# Antibody swaps against U-scoloptoxin(16)-Er1a

Our target was U-scoloptoxin(16)-Er1a from Ethmostigmus rubripes: AEGVKKAGQHKDAELCLGSDGLGHRLDEFWYNDDMCQRFLCFKDDEGIMYEQIANCPIAIAEGDCTLKPGTKGHYPDCCPAVECPPEDQKKRKFKRKCFLVNILTTLLTKLVKNLKKNQQ

The starting antibody Fv, numbered sequentially along each chain, was: VH: QVQLQQSGPRLVRPSQTLSLTCAISGDSISTVRYYWSWIRQSPSRGLEWLGRTRYSSSWKNDYAVSVKSRITVNPDTSRNQFTLQLNSVTPEDTALYYCARGDIFDLAIDIWGQGTLVTVSS VL: QSALTQPASVSGSPGQSITISCTGTSSEIGGDAIVSWYQQHPDKAPKVLLYENFQRASGVSSRFSGSKSGNTASLTISGLQAEDQADYHCSSSPNTRTVVFGGGTKLTVL

Predicted starting complex, target first:
């Protein structure tokens, strides 16, 4: 996810004051690896400087998936990742569910036929 | 919805200047978030980034080393368009030319024009 | 101007997984370089698939995934489908001012 806020202005027109309190060159990336964030300062058409912040996407592991922490390093490699089982394993689980439904349907069909036979 | 519409001649003689126009709808060329780029495609070289322009206090241009001596990208804010000028063309400049939008936040090239096939021959 | 190295062609059958590599020098694609991947069907402009090494563009199937290690980026397509038959291009931005494309890969789905 991205966020944008006003940055401080440095004496040098090519620098901005980042939220870290340091001067950074316009249109160049810098990083906070502890928070896994990437930053960019840019200037709008009126000359106002802004700081754009790239944050990791929110990662939620559902079903058979697991949540892995990110590796050490720069955004985005340090972001947490969702790891899921292989696709053919998912197909096997789906086939098992369909097999169980087909068994129940077959048993109910036989039961209904038997009930109709006994009523005649 | 942002769209890029290309125009320009499809045949250029060697030694002349190749000139193409890209009109922008749904966005302002002066939007500081975006690069406005030219990219070409040929069977021998694949996709080749040529250069771009962007407004940030002034118009800033970046050009590929391979064409730097011959290329100019010109913005036109009144018509909301930008042009490619490539001087002294040879048959090696025959290619399918695209204009495209790049995003300064993630550097992705996310909007592409339809392409213009330009042939350089006698 | 240099180009990143991709295999000229790759093929696979429906349902299989394939991987397309994209390799360059450390100055072209190493370190903090930012990689994007583009899909191009015949007679169409490229469309962004992945950005920032592995992030999917809006509307892109989770069957497409990316990674980068050292000087090599990879695009993996799982569960191949007929509509995946296209050209695939990588690009690298080693800094915010330059872009280098790969030579492109033609994927054939058999």
């Amino acid at each position: 996810a991205e966020g944008v806020k006003k940055a401080g202005q440095h004496k040098d027109a090519e620098l901005c004051l980042g939220s870290d309190g340091l001067g950074h060159r316009l249109d160049e990336f810098w990083y906070n690896d502890d928070m896994c964030q990437r930053f960019l300062c840019f200037k709008d058409d009126e000359g106002i400087m802004y700081e754009q912040i790239a944050n990791c996407p929110i990662a939620i592991a559902e079903g058979d998936c697991t949540l892995k922490p990110g590796t050490k390093g720069h955004y985005p490699d340090c972001c947490p990742a969702v790891e899921c089982p292989p696709e053919d394993q998912k197909k096997r689980k789906f086939k098992r569910k369909c097999f169980l439904v087909n068994i129940l349907t077959t048993l109910l069909t036989k039961l209904v036929k038997n009930l109709k036979k006994n009523q005649q | 919805q942002v769209q890029l519409q290309q125009s320009g001649p499809r045949l250029v003689r060697p030694s002349q200047t190749l000139s193409l126009t890209c009109a922008i709808s749904g966005d302002s060329i002066s939007t500081v978030r975006y690069y406005w780029s030219w990219i070409r495609q040929s069977p021998s070289r694949g996709l080749e980034w040529l250069g771009r322009t962007r407004y940030s206090s002034s118009w800033k241009n970046d050009y590929a080393v391979s064409v730097k001596s011959r290329i100019t990208v010109n913005p036109d804010t009144s018509r909301n368009q930008f042009t490619l000028q490539l001087n002294s063309v040879t048959p090696e400049d025959t290619a399918l030319y695209y204009c495209a939008r790049g995003d300064i936040f993630d550097l992705a090239i996310d909007i592409w024009g339809q392409g213009t096939l330009v042939t350089v021959s006698s | 101007q240099s180009a990143l190295t991709q295999p000229a062609s790759v093929s696979g059958s429906p349902g299989q997984s394939i991987t397309i590599s994209c390799t360059g020098t450390s100055s072209e694609i190493g370190g903090d370089a930012i990689v994007s991947w583009y899909q191009q069907h015949p007679d169409k402009a490229p469309k962004v698939l992945l950005y920032e090494n592995f992030q999917r563009a809006s509307g892109v199937s989770s069957r497409f995934s990316g990674s980068k290690s050292g000087n090599t980026a990879s695009l993996t397509i799982s569960g191949l489908q007929a509509e995946d038959q296209a050209d695939y291009h990588c690009s690298s931005s080693p800094n915010t001012r330059t872009v280098v494309f790969g030579g492109g890969t033609k994927l054939t789905v058999l």

Every structure and outcome here was a computational prediction, with nothing measured experimentally.

## Candidate 1

We began with heavy-chain Phe105Leu and light-chain Gln55Phe/Thr96Val, which ranked far lower than the start. Phe105, in CDR-H3, had rested against target Glu2, Val4, Phe42 and Gln52, while Thr96, in CDR-L3, had hydrogen-bonded to the target's Asp27 backbone. Losing that ring or that hydroxyl may have mattered, but no reliable pose emerged to distinguish them.

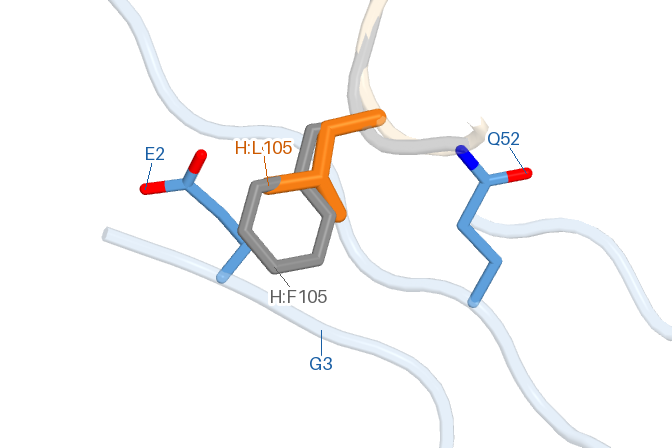
Heavy-chain Phe105Leu near target Glu2 and Gln52, with the old binder overlaid on the new pose (old side chain gray, new orange, target blue). Dashes in these pictures mark polar contacts in a single prediction; the text goes by what most predictions agree on, which may be fewer bonds.

## Candidate 2

Heavy-chain Val32Thr with light-chain Gly31Arg was predicted to bind better and became the running best. In CDR-H1, threonine gave up valine's contact with target Phe42 but hydrogen-bonded to the target's Lys43 backbone. In CDR-L1, arginine reached target His74, where glycine had made no lasting contact. Either new polar interaction could have helped.

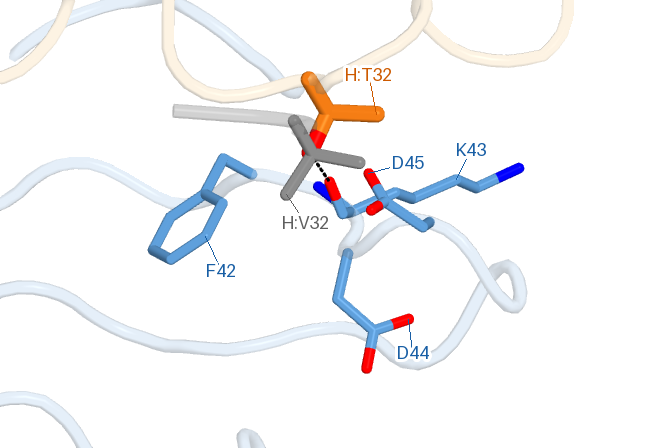
Heavy-chain Val32Thr beside target Phe42 through Asp45.

## Candidate 3

Heavy-chain Ser30Thr/Leu107Met ranked level with the running best and was set aside. Position 30 still only grazed target Asp45, and methionine, like leucine, lay against target Phe29.

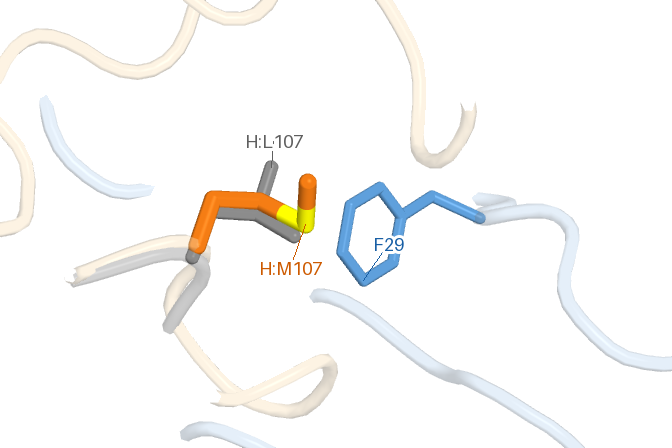
Heavy-chain Leu107Met beside target Phe29.

## Candidate 4

Next came heavy-chain Thr31Ser/Asp106Asn/Asp110Glu, which left the ranking about the same and was not kept. All three positions stayed peripheral: 31 skimmed target Asp45, 106 skimmed target Arg38, and 110 had no consistent partner.

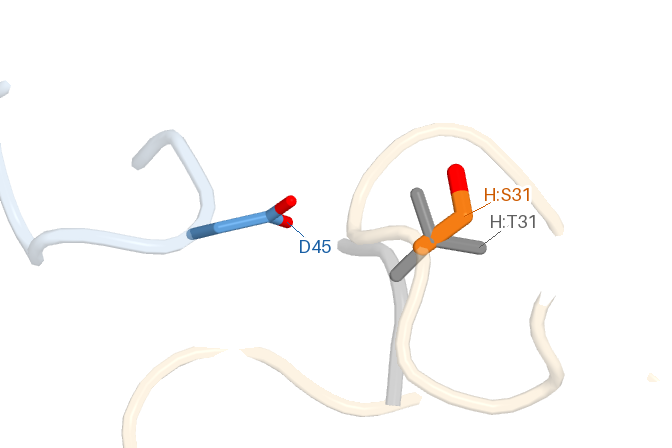
Heavy-chain Thr31Ser near target Asp45.

## Candidate 5

Heavy-chain Thr31His/Ile104Trp with light-chain Asn53Leu was computed to be strongly unfavorable. Ile104, in CDR-H3, had fitted against target Leu40 and Phe42, where tryptophan may have been too bulky. Leucine also could not reproduce Asn53's hydrogen bond to target Asp77. Without a dependable pose, both explanations remained guesses.

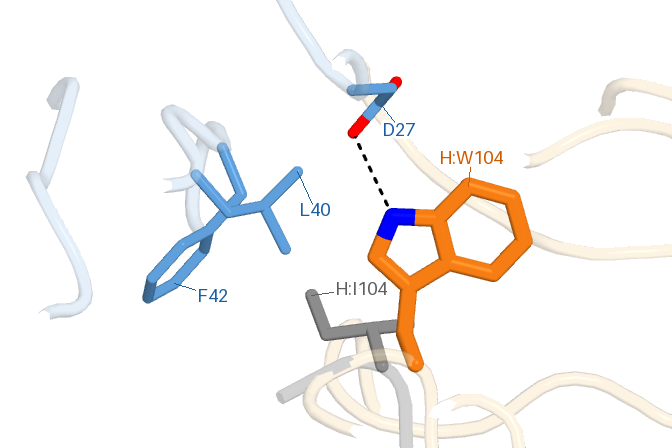
Heavy-chain Ile104Trp among target Asp27, Leu40 and Phe42.

## Candidate 6

A single swap, heavy-chain Phe105Glu, was predicted to bind far worse. Consider what the ring had touched: target Val4, Phe42 and Gln52. The new complex could not be placed with confidence, but a carboxylate probably paid heavily for shedding water in such largely nonpolar surroundings.

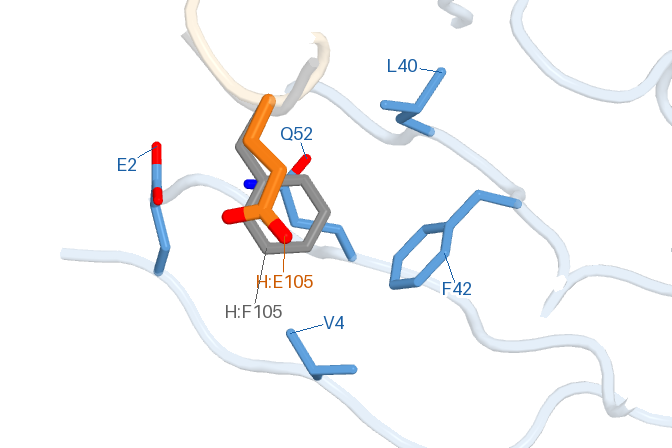
Heavy-chain Phe105Glu among target Val4, Leu40, Phe42 and Gln52.

## Candidate 7

With heavy-chain Arg54His/Ser56Glu and light-chain Asn53Trp, the design ranked far lower. In CDR-H2, Arg54 had formed a salt bridge with target Asp27, and Ser56 had sat nearby, so the swaps plausibly traded attraction for repulsion. Tryptophan also replaced a small hydrogen-bonding partner of target Asp77. The pose was too uncertain to assign blame.

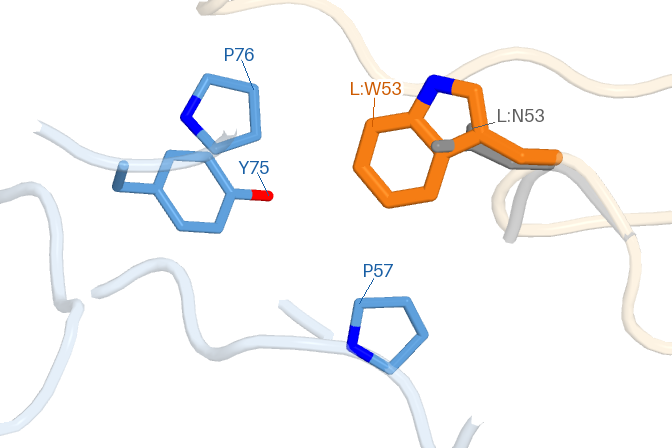
Light-chain Asn53Trp near target Pro57, Tyr75 and Pro76, with the old binder overlaid on the new pose.

## Candidate 8

Light-chain Arg31Pro/Asp32Tyr/Asn53Arg was computed to be unfavorable. Notice that it did gain contacts: tyrosine reached target Tyr31, and Arg53 formed a salt bridge with target Asp77. But light-chain Lys68 lost its own bridge to that aspartate, and proline nearly let go of target His74. The gains apparently did not cover the costs.

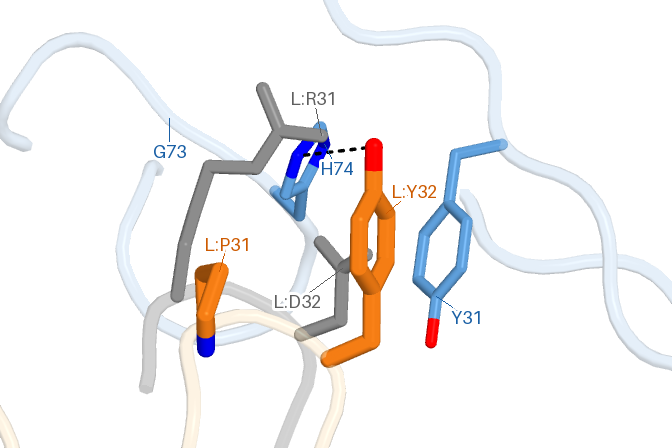
Light-chain Arg31Pro/Asp32Tyr near target Tyr31 and His74.

## Candidate 9

Heavy-chain Asp106Asn/Leu107Met with light-chain Phe54Met ranked higher, and all three swaps entered the running best. Their target partners did not change: Asn106 brushed Arg38, Met107 met Phe29, and Met54, in CDR-L2, met Pro76 and Cys79. Nearby packing shifted, with heavy-chain Phe105 reaching target Leu40. Both heavy-chain swaps had appeared in neutral candidates, suggesting a role for Met54 or the combination, though the contacts offered no clear explanation.

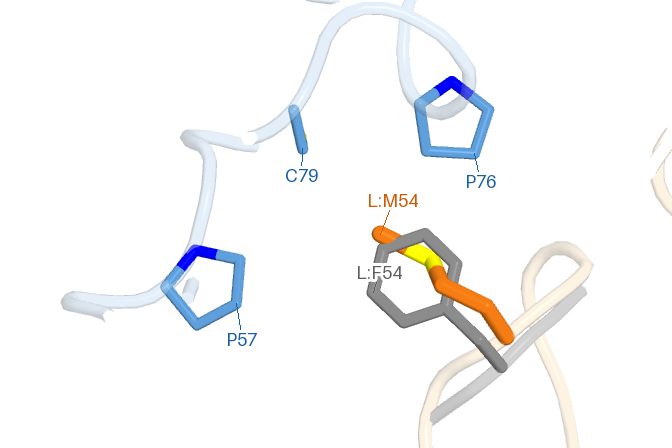
Light-chain Phe54Met among target Pro57, Pro76 and Cys79.

## Candidate 10

Heavy-chain Thr31Tyr/Phe105Asn with light-chain Met54Leu was predicted to bind far worse. No trustworthy pose remained. A small polar amide seemed a poor substitute for the ring against target Val4, Leu40 and Phe42, although the accompanying swaps could have contributed.

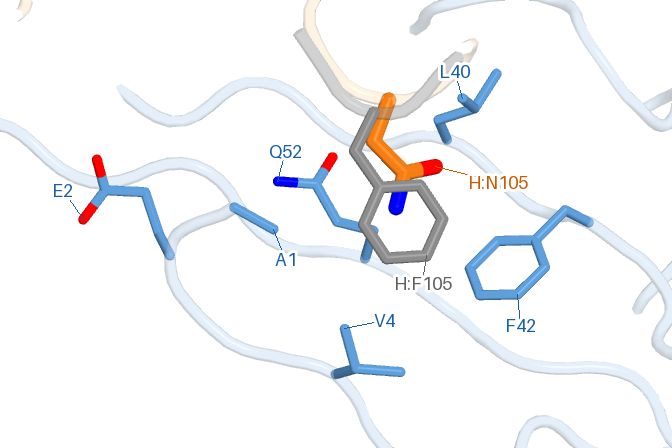
Heavy-chain Phe105Asn among target Val4, Leu40, Phe42 and Gln52.

## Candidate 11

Pairing heavy-chain Thr32Ile with light-chain Arg31Pro made little difference to the ranking, so the running best stood. Isoleucine lost the hydrogen bond to the target's Lys43 backbone but reached target Phe42, perhaps an even trade. Proline loosened the contact with target His74.

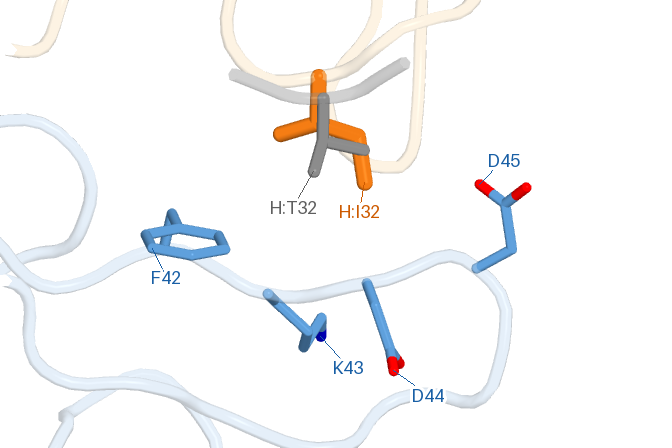
Heavy-chain Thr32Ile beside target Phe42 through Asp45.

## Candidate 12

Heavy-chain Arg54Tyr with light-chain Asp32Ser ranked far lower. Tyrosine lost the salt bridge to target Asp27, and serine touched target His74 without aspartate's hydrogen bond. Heavy-chain Ser56 and Lys60 picked up target Asp27, yet that did not rescue the design. Either lost interaction could have been responsible.

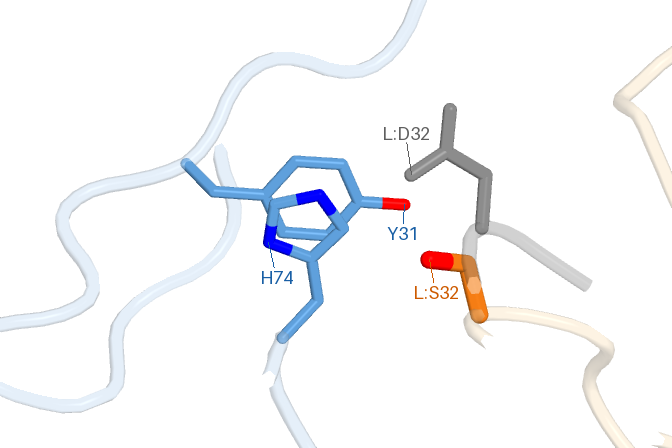
Light-chain Asp32Ser near target Tyr31 and His74.

## Candidate 13

Heavy-chain Thr32Ile/Met107Val with light-chain Asn53Glu was computed to be strongly unfavorable. Isoleucine again gave up threonine's hydrogen bond, and the shorter valine scarcely reached target Phe29. Glutamate stayed against target Pro76 but lost the hydrogen bond to target Asp77, whose negative charge may have repelled it.

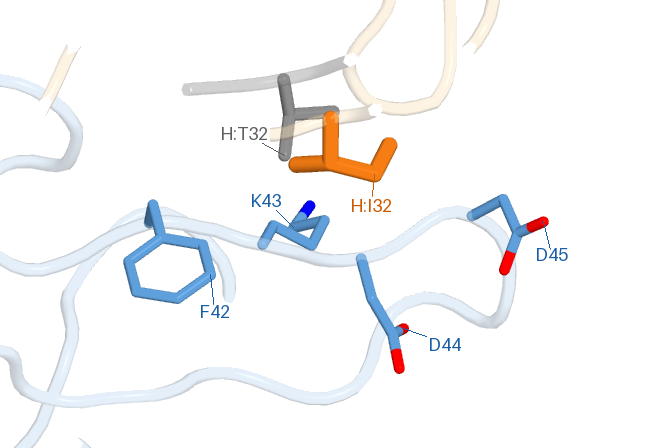
Heavy-chain Thr32Ile with target Phe42, Lys43, Asp44 and Asp45.

## Candidate 14

Light-chain Ile29Leu/Arg31Pro/Gln55Phe was predicted to bind about as well as the running best and was not retained. Position 29 stayed off the interface, and proline withdrew from target His74. In CDR-L2, phenylalanine kept glutamine's contact with target Pro57 and added target Tyr75 and Pro76. Small effects may have cancelled.

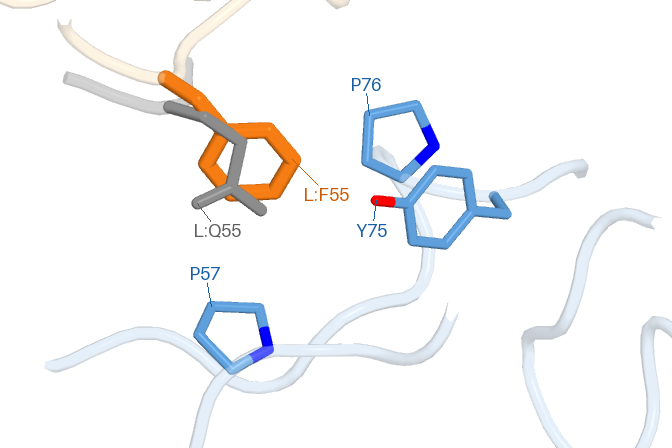
Light-chain Gln55Phe beside target Pro57, Tyr75 and Pro76.

## Candidate 15

On its own, light-chain Gln55Phe ranked slightly higher and joined the running best. Glutamine had leaned on target Pro57, whereas the ring covered both Pro57 and Pro76. Aromatic faces pack well against prolines, a likely source of the gain. Light-chain Lys68 lost its salt bridge to target Asp77, perhaps limiting the benefit.

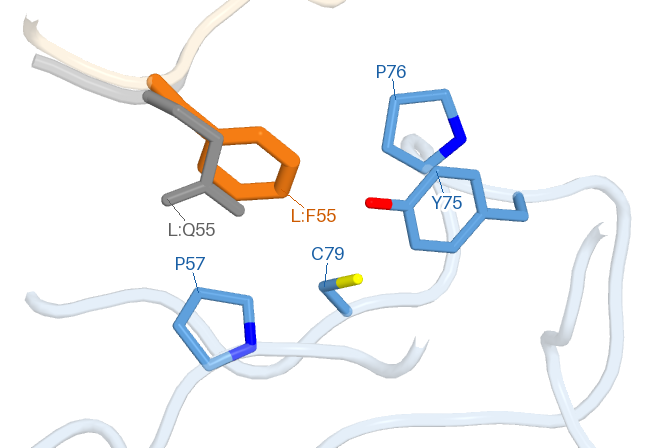
Light-chain Gln55Phe among target Pro57, Tyr75, Pro76 and Cys79.

## Candidate 16

Light-chain Arg31Pro alone was computed to be roughly neutral, and arginine stayed. By now that arginine had a salt bridge to target Asp33 and lay against target His74, while proline merely brushed the histidine. Those contacts were perhaps dispensable, or offset by new light-chain packing against target Leu108 and Leu111.

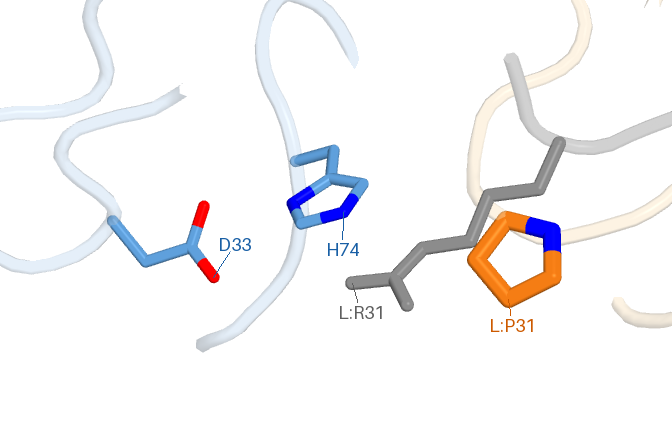
Light-chain Arg31Pro near target Asp33 and His74.

## Candidate 17

Heavy-chain Thr32Ile/Met107Val with light-chain Ser93Met was predicted to bind worse. Isoleucine lost the hydrogen bond to the target's Lys43 backbone, valine still touched target Phe29, and position 93 remained without a steady target partner. Valine at 107 had now featured in two losing candidates, making it a suspect, but the contacts did not settle the cause.

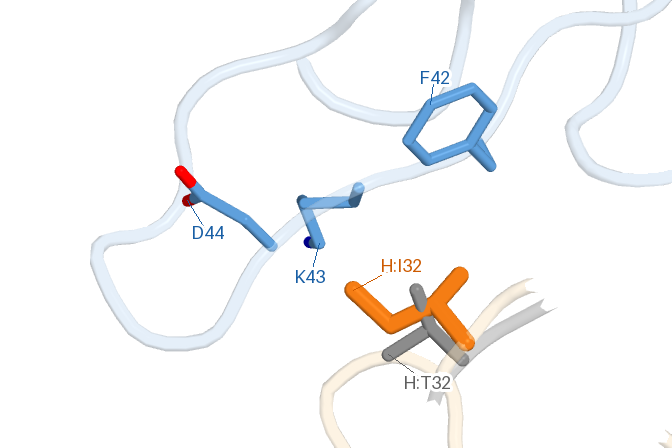
Heavy-chain Thr32Ile near target Phe42, Lys43 and Asp44, with the old binder overlaid on the new pose.

## What the predictions favored

Candidate 15 was the overall best and ranked far higher than the start. It carried heavy-chain Val32Thr/Asp106Asn/Leu107Met and light-chain Gly31Arg/Phe54Met/Gln55Phe.

Its sequence was: VH: QVQLQQSGPRLVRPSQTLSLTCAISGDSISTTRYYWSWIRQSPSRGLEWLGRTRYSSSWKNDYAVSVKSRITVNPDTSRNQFTLQLNSVTPEDTALYYCARGDIFNMAIDIWGQGTLVTVSS VL: QSALTQPASVSGSPGQSITISCTGTSSEIGRDAIVSWYQQHPDKAPKVLLYENMFRASGVSSRFSGSKSGNTASLTISGLQAEDQADYHCSSSPNTRTVVFGGGTKLTVL

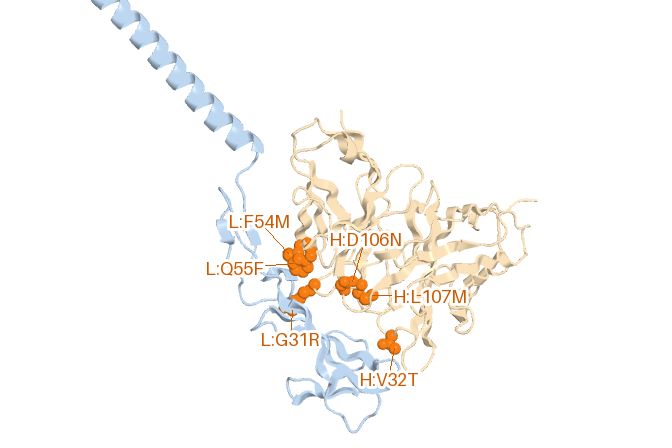
The final complex, with the target pale blue, the binder pale orange and side chains differing from the start as orange spheres.

So what did this target want? The predictions favored a hydrophobic CDR-H3 in the heavy chain: aromatic Phe105 against target Leu40 and Phe42, moderately sized Ile104 against target Leu40, and methionine or leucine at 107 against target Phe29. On the light chain, a ring at 55 modestly suited target Pro57 and Pro76, with nonpolar Met54 alongside.

Around that core, the higher-ranking designs kept matched polar partners. Heavy-chain Arg54 paired with target Asp27, and heavy-chain Thr32 with the target's Lys43 backbone. Light-chain Asp32 met target His74, and light-chain Glu52, never varied, met target Arg38. Light-chain position 31 was more forgiving, accepting arginine or proline.

The clearest thing to avoid was an acid at heavy-chain 105, although every candidate lacking that ring fell sharply. More tentatively, because the swaps came in groups, the predictions argued against removing heavy-chain Arg54, putting tryptophan at heavy-chain 104 or valine at 107, and replacing light-chain Asp32 or the small, neutral Asn53.